A glutamate on an exposed helix, with leucine and methionine side chains close around it, marks the site considered here on the chemotaxis protein CheX from Sulfuricurvum sp. The binder is a nanobody of 113 residues, numbered sequentially along its chain, as is the target, rather than by an antibody scheme. All structures and all changes in binding are computed, and none has been confirmed by measurement.

Target sequence: MMLTYILKAAENFCIHQIRLPHQIITEFPKKRTLLAYLDIEAHDGEKYRTYIGCDETLLLCISEIFLGQEITDTETLRDMLLETTNMIVGSAKVLCEEDNCNTFNISTPHLLDSDSLDMPFDKYNTIHIADGEIFMALKAL

Starting nanobody: QVQLQESGGGLVQPGGSLRLSCAASGTIISLNILGWYRQAPGKERELVASILVFANTAYAESVEGRFTISRDNVKNTLYLQMNSLKPEDTAMYYCRDFVTDSWGQGTQVTVSS

This is the structural model for those sequences.
Amino acid sequence: MMLTYILKAAENFCIHQIRLPHQIITEFPKKRTLLAYLDIEAHDGEKYRTYIGCDETLLLCISEIFLGQEITDTETLRDMLLETTNMIVGSAKVLCEEDNCNTFNISTPHLLDSDSLDMPFDKYNTIHIADGEIFMALKAL
Amino acid sequence: QVQLQESGGGLVQPGGSLRLSCAASGTIISLNILGWYRQAPGKERELVASILVFANTAYAESVEGRFTISRDNVKNTLYLQMNSLKPEDTAMYYCRDFVTDSWGQGTQVTVSS
């Protein structure tokens, strides 16, 4: 259930923000993926770690959307991943509330130091959009 | 439901100033990515300024140094201070909440002698 709202929010991000065709796949991303995470606590006390990953090419596209300009430094690129993570999971919370589901609280997002996807995820999906990829995963805490 | 209402537009001479306001309800603007867009006749809507949660504020090159985006978290209001206005700044100005993809109705800015 939780990943369903996150996936829908990521699809809406593709449709409304990026405005290019996208495809959901069950494979891990093929490109080097930068990862961020945040923790969510459902109203019933269940806790999850949510991961959002993007490749650098997609983050440059996203930076143009949020900033109206191309970025020139890696620090800003990583900040755009934090912004994207916060936006996608924040949108998922809104979608959940609109469905009158048991909503959840969201922590501040954090970057992962590693871009390895060899981690124990419970569930994941990848979206292909243009030449980029959005990875989303969930791990029960 | 998020609601955004712009105000502060008007007619101004070149070199003048205006301050646009965007009153928000149904969202807490200190937690969101927000932006000001403009659309001139016959042109696409373009991002003018953005205020982010983690990254620095950003401005379109055409307005850098002249426009300032800010927010007042107590009033839950987004602002755009526009100084040294030029005829090419003439447009309908909209505020946007990126998280919910919500838009205001717009406020007209006309820079003419």
């Amino acid at each position: 259930m939780m990943l369903t709202y996150i996936l829908k929010a990521a699809e809406n991000f593709c449709i409304h923000q990026i405005r290019l065709p996208h495809q959901i796949i069950t494979e891990f991303p093929k490109k080097r993926t930068l990862l961020a995470y945040l923790d969510i606590e459902a109203h019933d006390g269940e806790k999850y770690r949510t991961y959002i990953g993007c490749d650098e090419t997609l983050l440059l596209c996203i930076s143009e959307i949020f900033l109206g300009q191309e970025i020139t430094d890696t620090e800003t690129l990583r900040d755009m991943l934090l912004e994207t993570t916060n936006m996608i999971v924040g949108s998922a919370k809104v979608l959940c509330e609109e469905d009158n589901c048991n909503t959840f609280n969201i922590s501040t997002p954090h970057l992962l130091d590693s871009d390895s996807l060899d981690m124990p995820f419970d569930k994941y999906n990848t979206i292909h959009i243009a030449d980029g990829e959005i990875f989303m995963a969930l791990k029960a805490l | 439901q998020v609601q955004l209402q712009e105000s502060g537009g008007g007619l101004v001479q070149p070199g003048g100033s205006l301050r646009l306001s965007c009153a928000a309800s149904g969202t807490i603007i200190s937690l969101n990515i927000l932006g000001w867009y403009r659309q001139a006749p016959g042109k696409e809507r373009e991002l003018v300024a953005s205020i982010l949660v983690f990254a620095n504020t950003a401005y379109a090159e055409s307005v850098e140094g002249r426009f300032t985006i800010s927010r007042d978290n107590v009033k839950n209001t987004l602002y755009l201070q526009m100084n040294s206005l030029k005829p090419e700044d003439t447009a309908m100005y909209y505020c946007r909440d990126f998280v919910t993809d919500s838009w205001g109705q717009g406020t007209q800015v006309t820079v003419s002698s």

In the starting model, the backbone of binder residues V53, F54 and A55, in CDR2, hydrogen-bonds to that glutamate, E83. Binder S50 bonds to the backbone of target F66, within a greasy patch that includes L67, M80 and M87, while CDR3 reaches the target's polar H16 and Q17. Each mutant is made from the best design so far and compared with it.

The first mutant is A55V+D101L. A55 lies against target D79 as well as bonding to E83, and D101, in CDR3, rests on target H16. The pair is thought to leave the nanobody better able to bind, and both swaps are carried forward. V55 keeps the backbone bond and adds contact with target L67, M80 and E83, while L101 spreads across target N12, H16 and Q17. Both swaps plausibly bury more surface, although their shares in the gain cannot be separated.

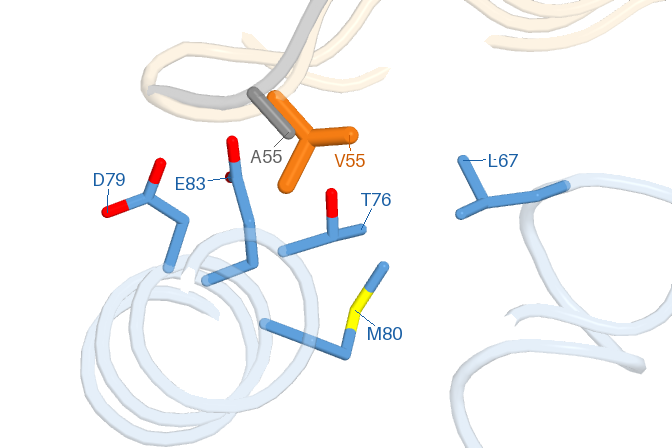
A55V beside target L67, D79, M80 and E83, with the old side chain gray, the new one orange and target residues blue. Throughout, dashed lines are the polar contacts of just the one model drawn; the text follows the consensus of the predictions, so the two can differ.

In A58V+Y59L, both swaps fall in CDR2, where A58 touches target L67 and the backbone of Y59 now bonds to target Q69. If tested, this mutant is expected to come out behind the best design so far. V58 reaches Q69 as well as L67, but L59 loses the bond and only grazes Q69. Either swap may shift this stretch of the binder against the target's loop.

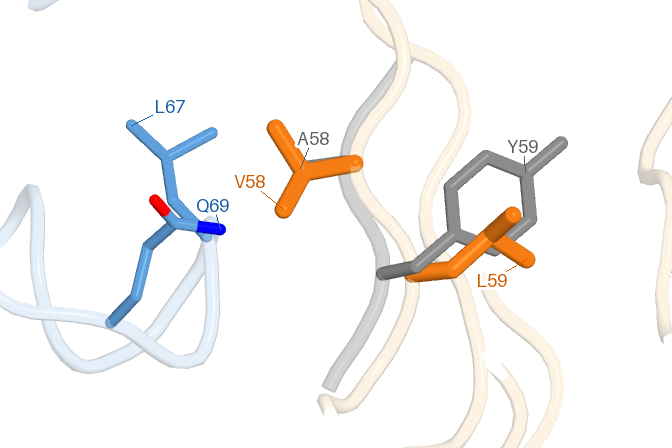
A58V+Y59L with target L67 and Q69.

L101Q replaces the leucine lying over target N12, H16 and Q17. Predicted recognition of the target is about equal to that of the best design so far, which keeps its leucine. Glutamine holds H16 and Q17 but lets go of N12. This polar patch apparently accepts an uncharged side chain of sufficient reach, whether greasy or polar.

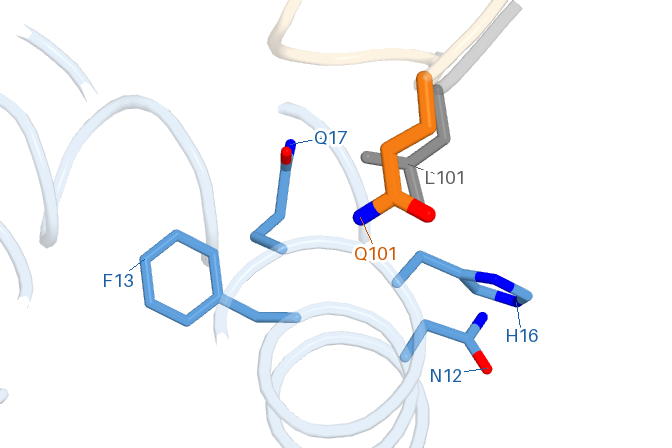
L101Q with target N12, F13, H16 and Q17.

A58I+R96Y alters the alanine beside target L67 and a CDR3 arginine that hydrogen-bonds to target Q17 and the backbone of H16. In the model, this mutant probably binds worse. I58 touches L67 and Q69, and Y96 retains the bond to Q17 but not that to H16. Binder L47 also leaves L67, and Y59 loses its bond to Q69, so crowding at 58 and loss of the arginine are both possible causes.

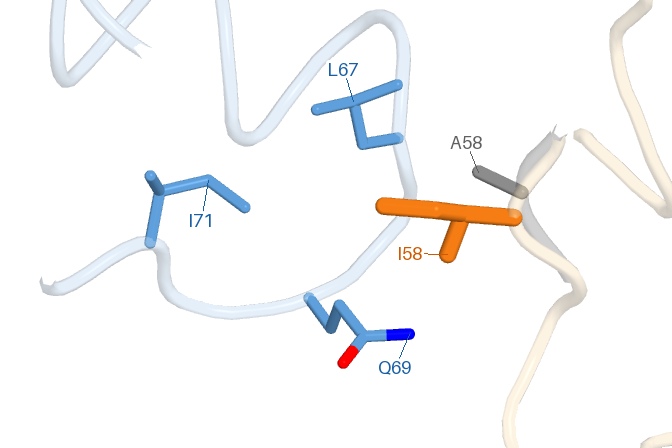
A58I with target L67, Q69 and I71.

R96T+F98M changes the same arginine and its CDR3 neighbor F98, whose ring sits against target F66 and M87. Predicted affinity after these swaps is reduced. T96 makes no lasting contact, and M98 keeps F66 but loses M87. Threonine is likely too short to replace the arginine, and methionine may fill the greasy patch less well than a ring.

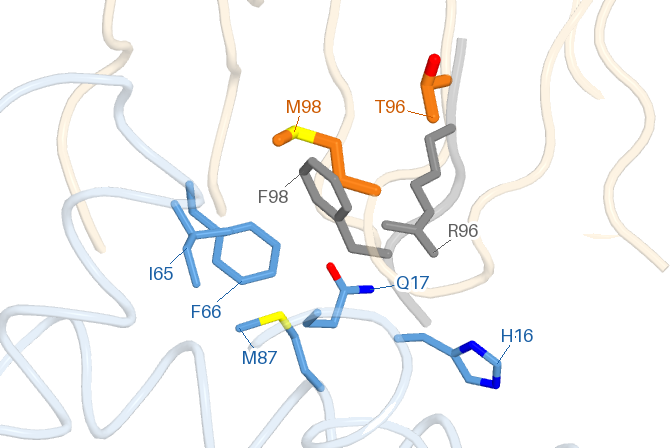
R96T+F98M with target H16, Q17, I65, F66 and M87.

F98D changes only the ring that meets target F66 and M87. On this prediction, the swap would make binding much weaker. D98 stays beside F66 and has a backbone bond to target Q17, but M87 is lost, and new contacts from CDR1 to target N86 and G90 do not compensate. The likely cost lies in stripping water from a charged group and setting it against a nonpolar surface.

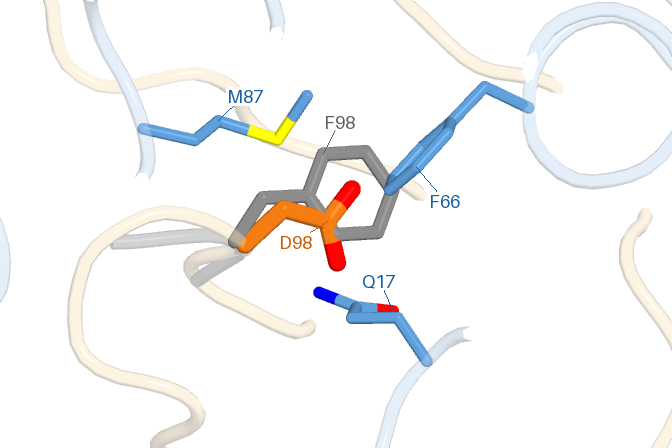
F98D with target Q17, F66 and M87.

L52P+A58F replaces two CDR2 residues, the leucine against target E83 and the alanine against target L67. The mutant is thought to be less able to bind. P52 touches L67 instead of E83, and F58 extends over target L67, G68 and Q69, while binder V55 loses M80 and Y59 loses its bond to Q69. Proline may distort the loop, or the large ring may displace it.

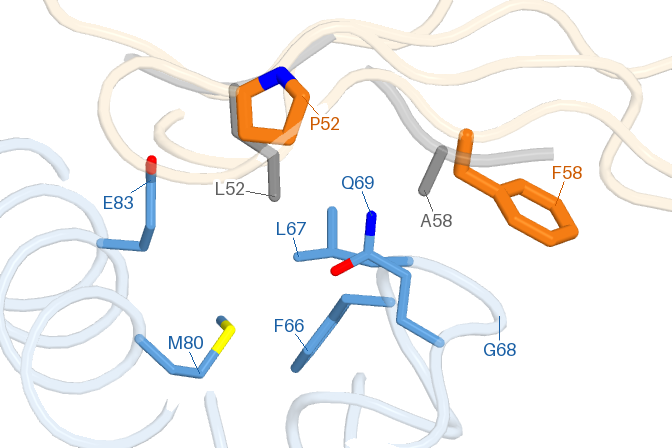
L52P+A58F with target F66, L67, G68, Q69, M80 and E83.

S50F+T100W replaces the serine bonded to the backbone of target F66 and a CDR3 threonine touching target V94. If tested, it is expected to fall far behind the best design so far. The model cannot place this nanobody on the target with confidence, so no new contacts can be described. Phenylalanine cannot make the serine's side-chain bond, and either bulky ring might prevent a close fit.

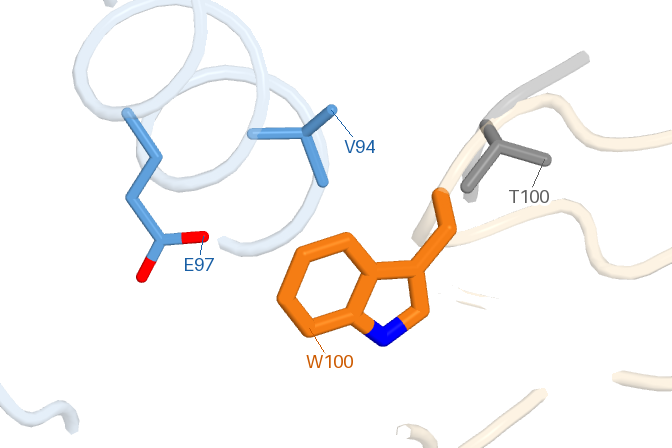
T100W with target V94 and E97.

Y59W enlarges the tyrosine whose backbone bonds to target Q69. Recognition of the target is predicted to be poorer. W59 only brushes target L67 and Q69, the bond is gone, and binder R96 loses its bond to H16. Since leucine also gave up the Q69 bond, the tyrosine may help position the local backbone, although the contacts do not show how.

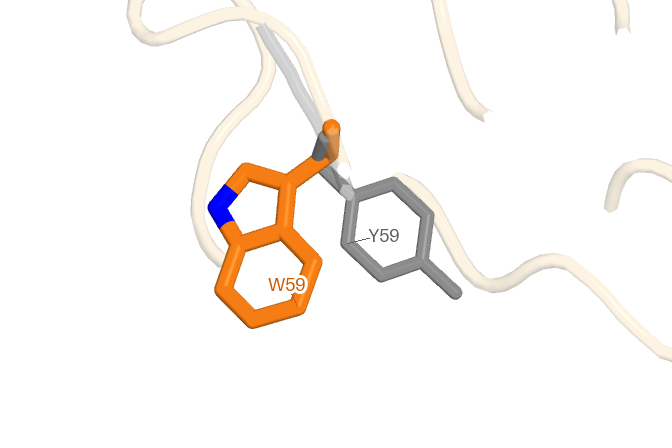
Y59W, with no target residue near enough to be drawn.

R96L+L101N changes the arginine bonded to target H16 and Q17 and the leucine covering these and N12. By the computation, this mutant probably binds worse. L96 has no persistent contact, and N101 forms a hydrogen bond to H16 but no longer reaches N12 or Q17. The new bond apparently cannot make up for what the two shorter-reaching or nonbonding replacements surrender.

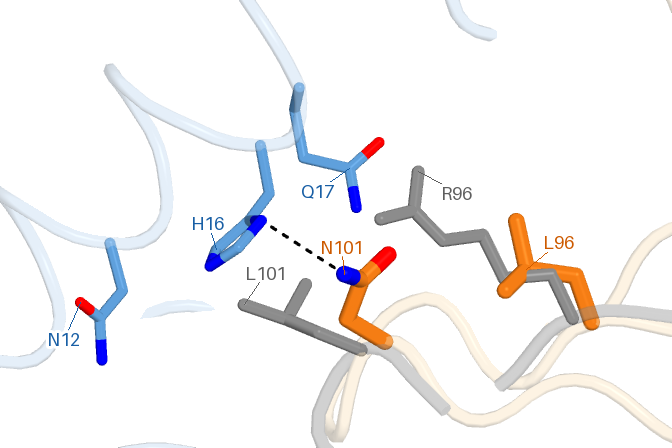
R96L+L101N with target N12, H16 and Q17.

F54Y+R96G combines a swap of the CDR2 ring that lies against target L82, E83, T108 and P109 with removal of the side chain bonded to H16 and Q17. Computed affinity is greatly reduced. Y54 sits much as before, keeping the backbone bond to E83 and trading T108 for D79. G96 makes no stable contact, and binder L101 slips off N12 and Q17. Glycine may both remove the bonds and loosen CDR3, though this mutant alone cannot assign the loss.

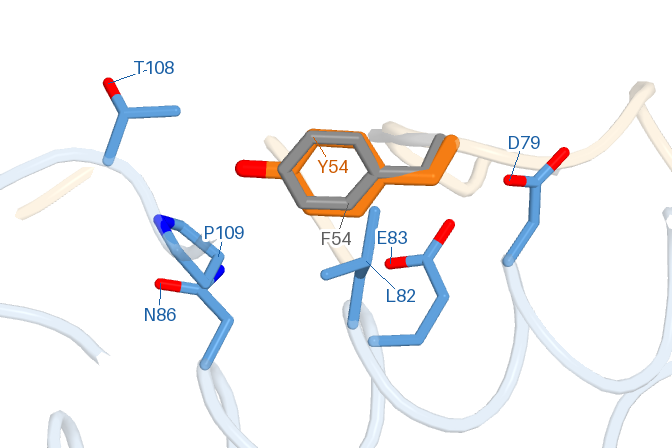
F54Y with target D79, L82, E83, N86, T108 and P109.

V53I+A58V enlarges the valine whose backbone bonds to target E83 and the alanine beside target L67. On this prediction, binding would be weaker. I53 keeps its bond and V58 adds Q69, so the contacts do not explain the decline. Every mutant with a larger residue at 58 has fared worse, which suggests limited room there, but each also carries another swap.

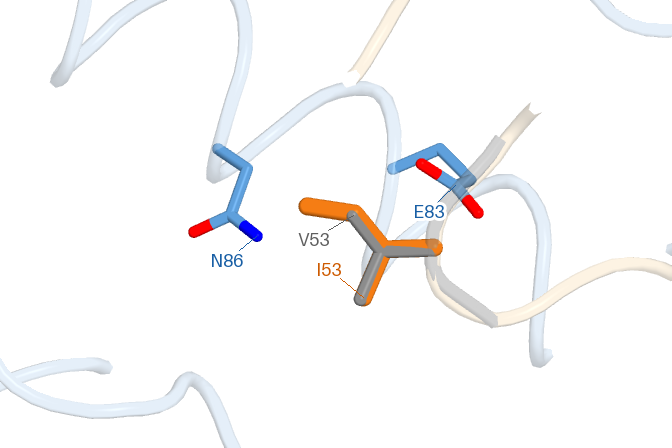
V53I with target E83 and N86.

L52F puts a ring in place of the CDR2 leucine that touches target E83. This mutant is thought to be better able to bind, and it becomes the best design so far. F52 keeps E83 and reaches target F66 and L67, so the ring probably fills nonpolar space that leucine left open. The predicted gain comes even though binder L47 leaves L67, Y59 loses its bond to Q69 and R96 loses its bond to H16. Those contacts therefore seem individually dispensable.

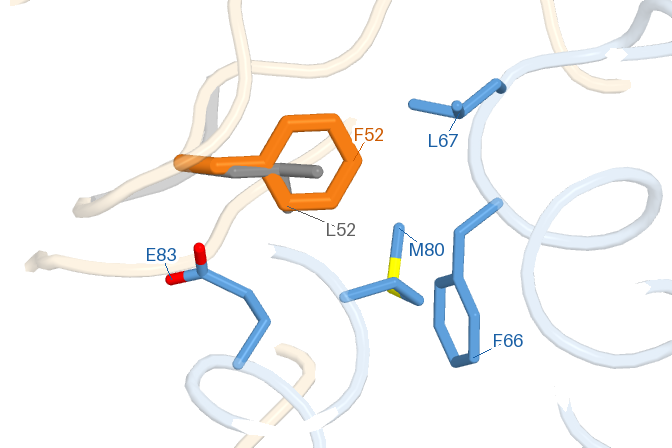
L52F with target F66, L67, M80 and E83.

I33A+F98Y changes a CDR1 isoleucine touching target E83 and M87, together with the ring that meets target F66 and M87 and now has a backbone bond to Q17. If tested, it is expected to come out ahead of the best design so far, and both swaps are retained. A33 still touches E83 and M87, and Y98 keeps F66 and M87 without the Q17 bond. Elsewhere, binder F52 gains M80, L47 regains L67 and the backbone of L31 bonds to target N86. A smaller residue at 33 may let the neighboring rings settle closer, but the tyrosine could equally contribute.

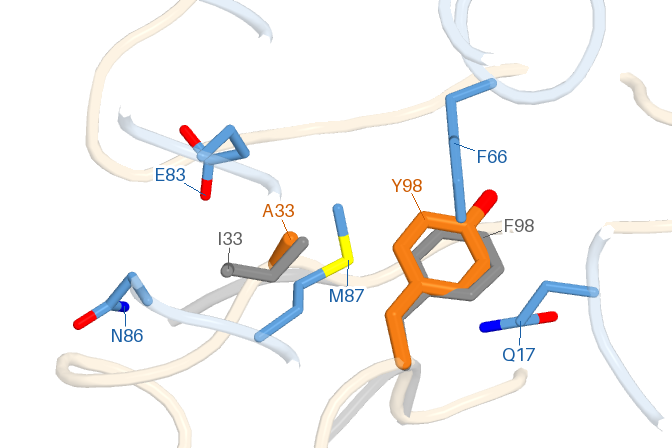
I33A+F98Y with target Q17, F66, E83, N86 and M87.

F54Y+T57S alters the ring lying across target L82, E83, N86, T108 and P109 and a CDR2 threonine with no regular target contact. Predicted recognition is about equal, and neither swap is adopted. Y54 reproduces the phenylalanine's contacts and S57 stays clear of the target, although binder V55 loses its bond to E83. The hydroxyl seems tolerated, which points to R96G as the likelier cause of the earlier large decline, albeit in a different background.

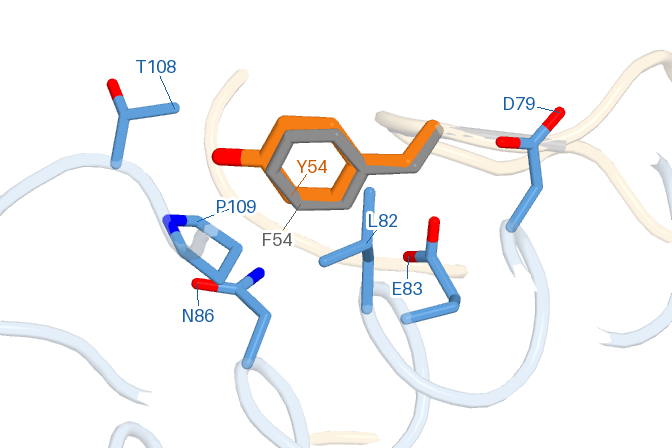
F54Y with target D79, L82, E83, N86, T108 and P109.

F52Y+V99P changes the ring among target F66, L67, M80 and E83 and a CDR3 valine that touches target M87 and G90 and bonds through its backbone to S91. In the model, this mutant probably binds far worse. Y52 bonds to the backbone of F66 and gains M87 but loses M80, while P99 keeps M87 and the S91 bond but leaves G90. Binder L47 comes away from F66 and L67, and A33 from E83. The hydroxyl may force the ring to shift in a tight nonpolar space, or proline may strain CDR3.

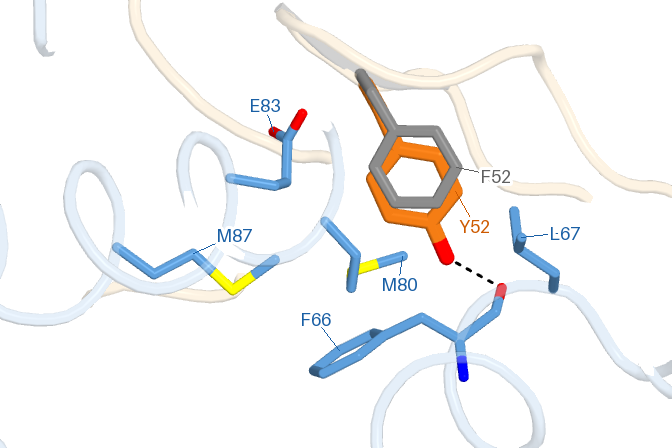
F52Y with target F66, L67, M80, E83 and M87.

The best design overall is I33A+L52F+A55V+F98Y+D101L. It has a confidently modelled interface and is predicted to bind far better than the starting nanobody.

Final nanobody: QVQLQESGGGLVQPGGSLRLSCAASGTIISLNALGWYRQAPGKERELVASIFVFVNTAYAESVEGRFTISRDNVKNTLYLQMNSLKPEDTAMYYCRDYVTLSWGQGTQVTVSS

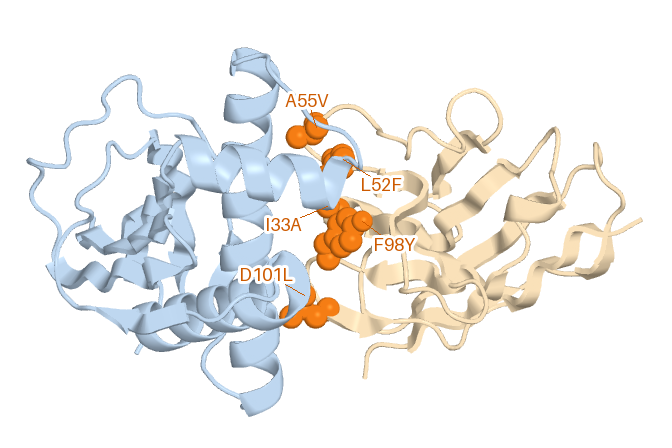
The final complex, with the target pale blue, the binder pale orange and the side chains that differ from the start as orange spheres.

For this target, the predictions favor a binder that offers the backbone of residues 53 to 55 to target E83 and covers the adjacent F66, L67, M80 and M87 with nonpolar side chains. The clearest preferences are phenylalanine over leucine at binder position 52, an aromatic ring rather than aspartate at 98, and tyrosine over tryptophan at 59. Phenylalanine or tyrosine suits 54, against target L82 and P109, and leucine or glutamine suits 101, over target H16 and Q17. With support only from combined swaps, they also favor alanine at 33 and 58, valine at 55, serine at 50 for its bond to target F66, and arginine at 96 to reach target Q17. They disfavor negative charge against the greasy patch and, less certainly, added bulk at 50, 58 or 100, proline at 52 or 99, and tyrosine at 52.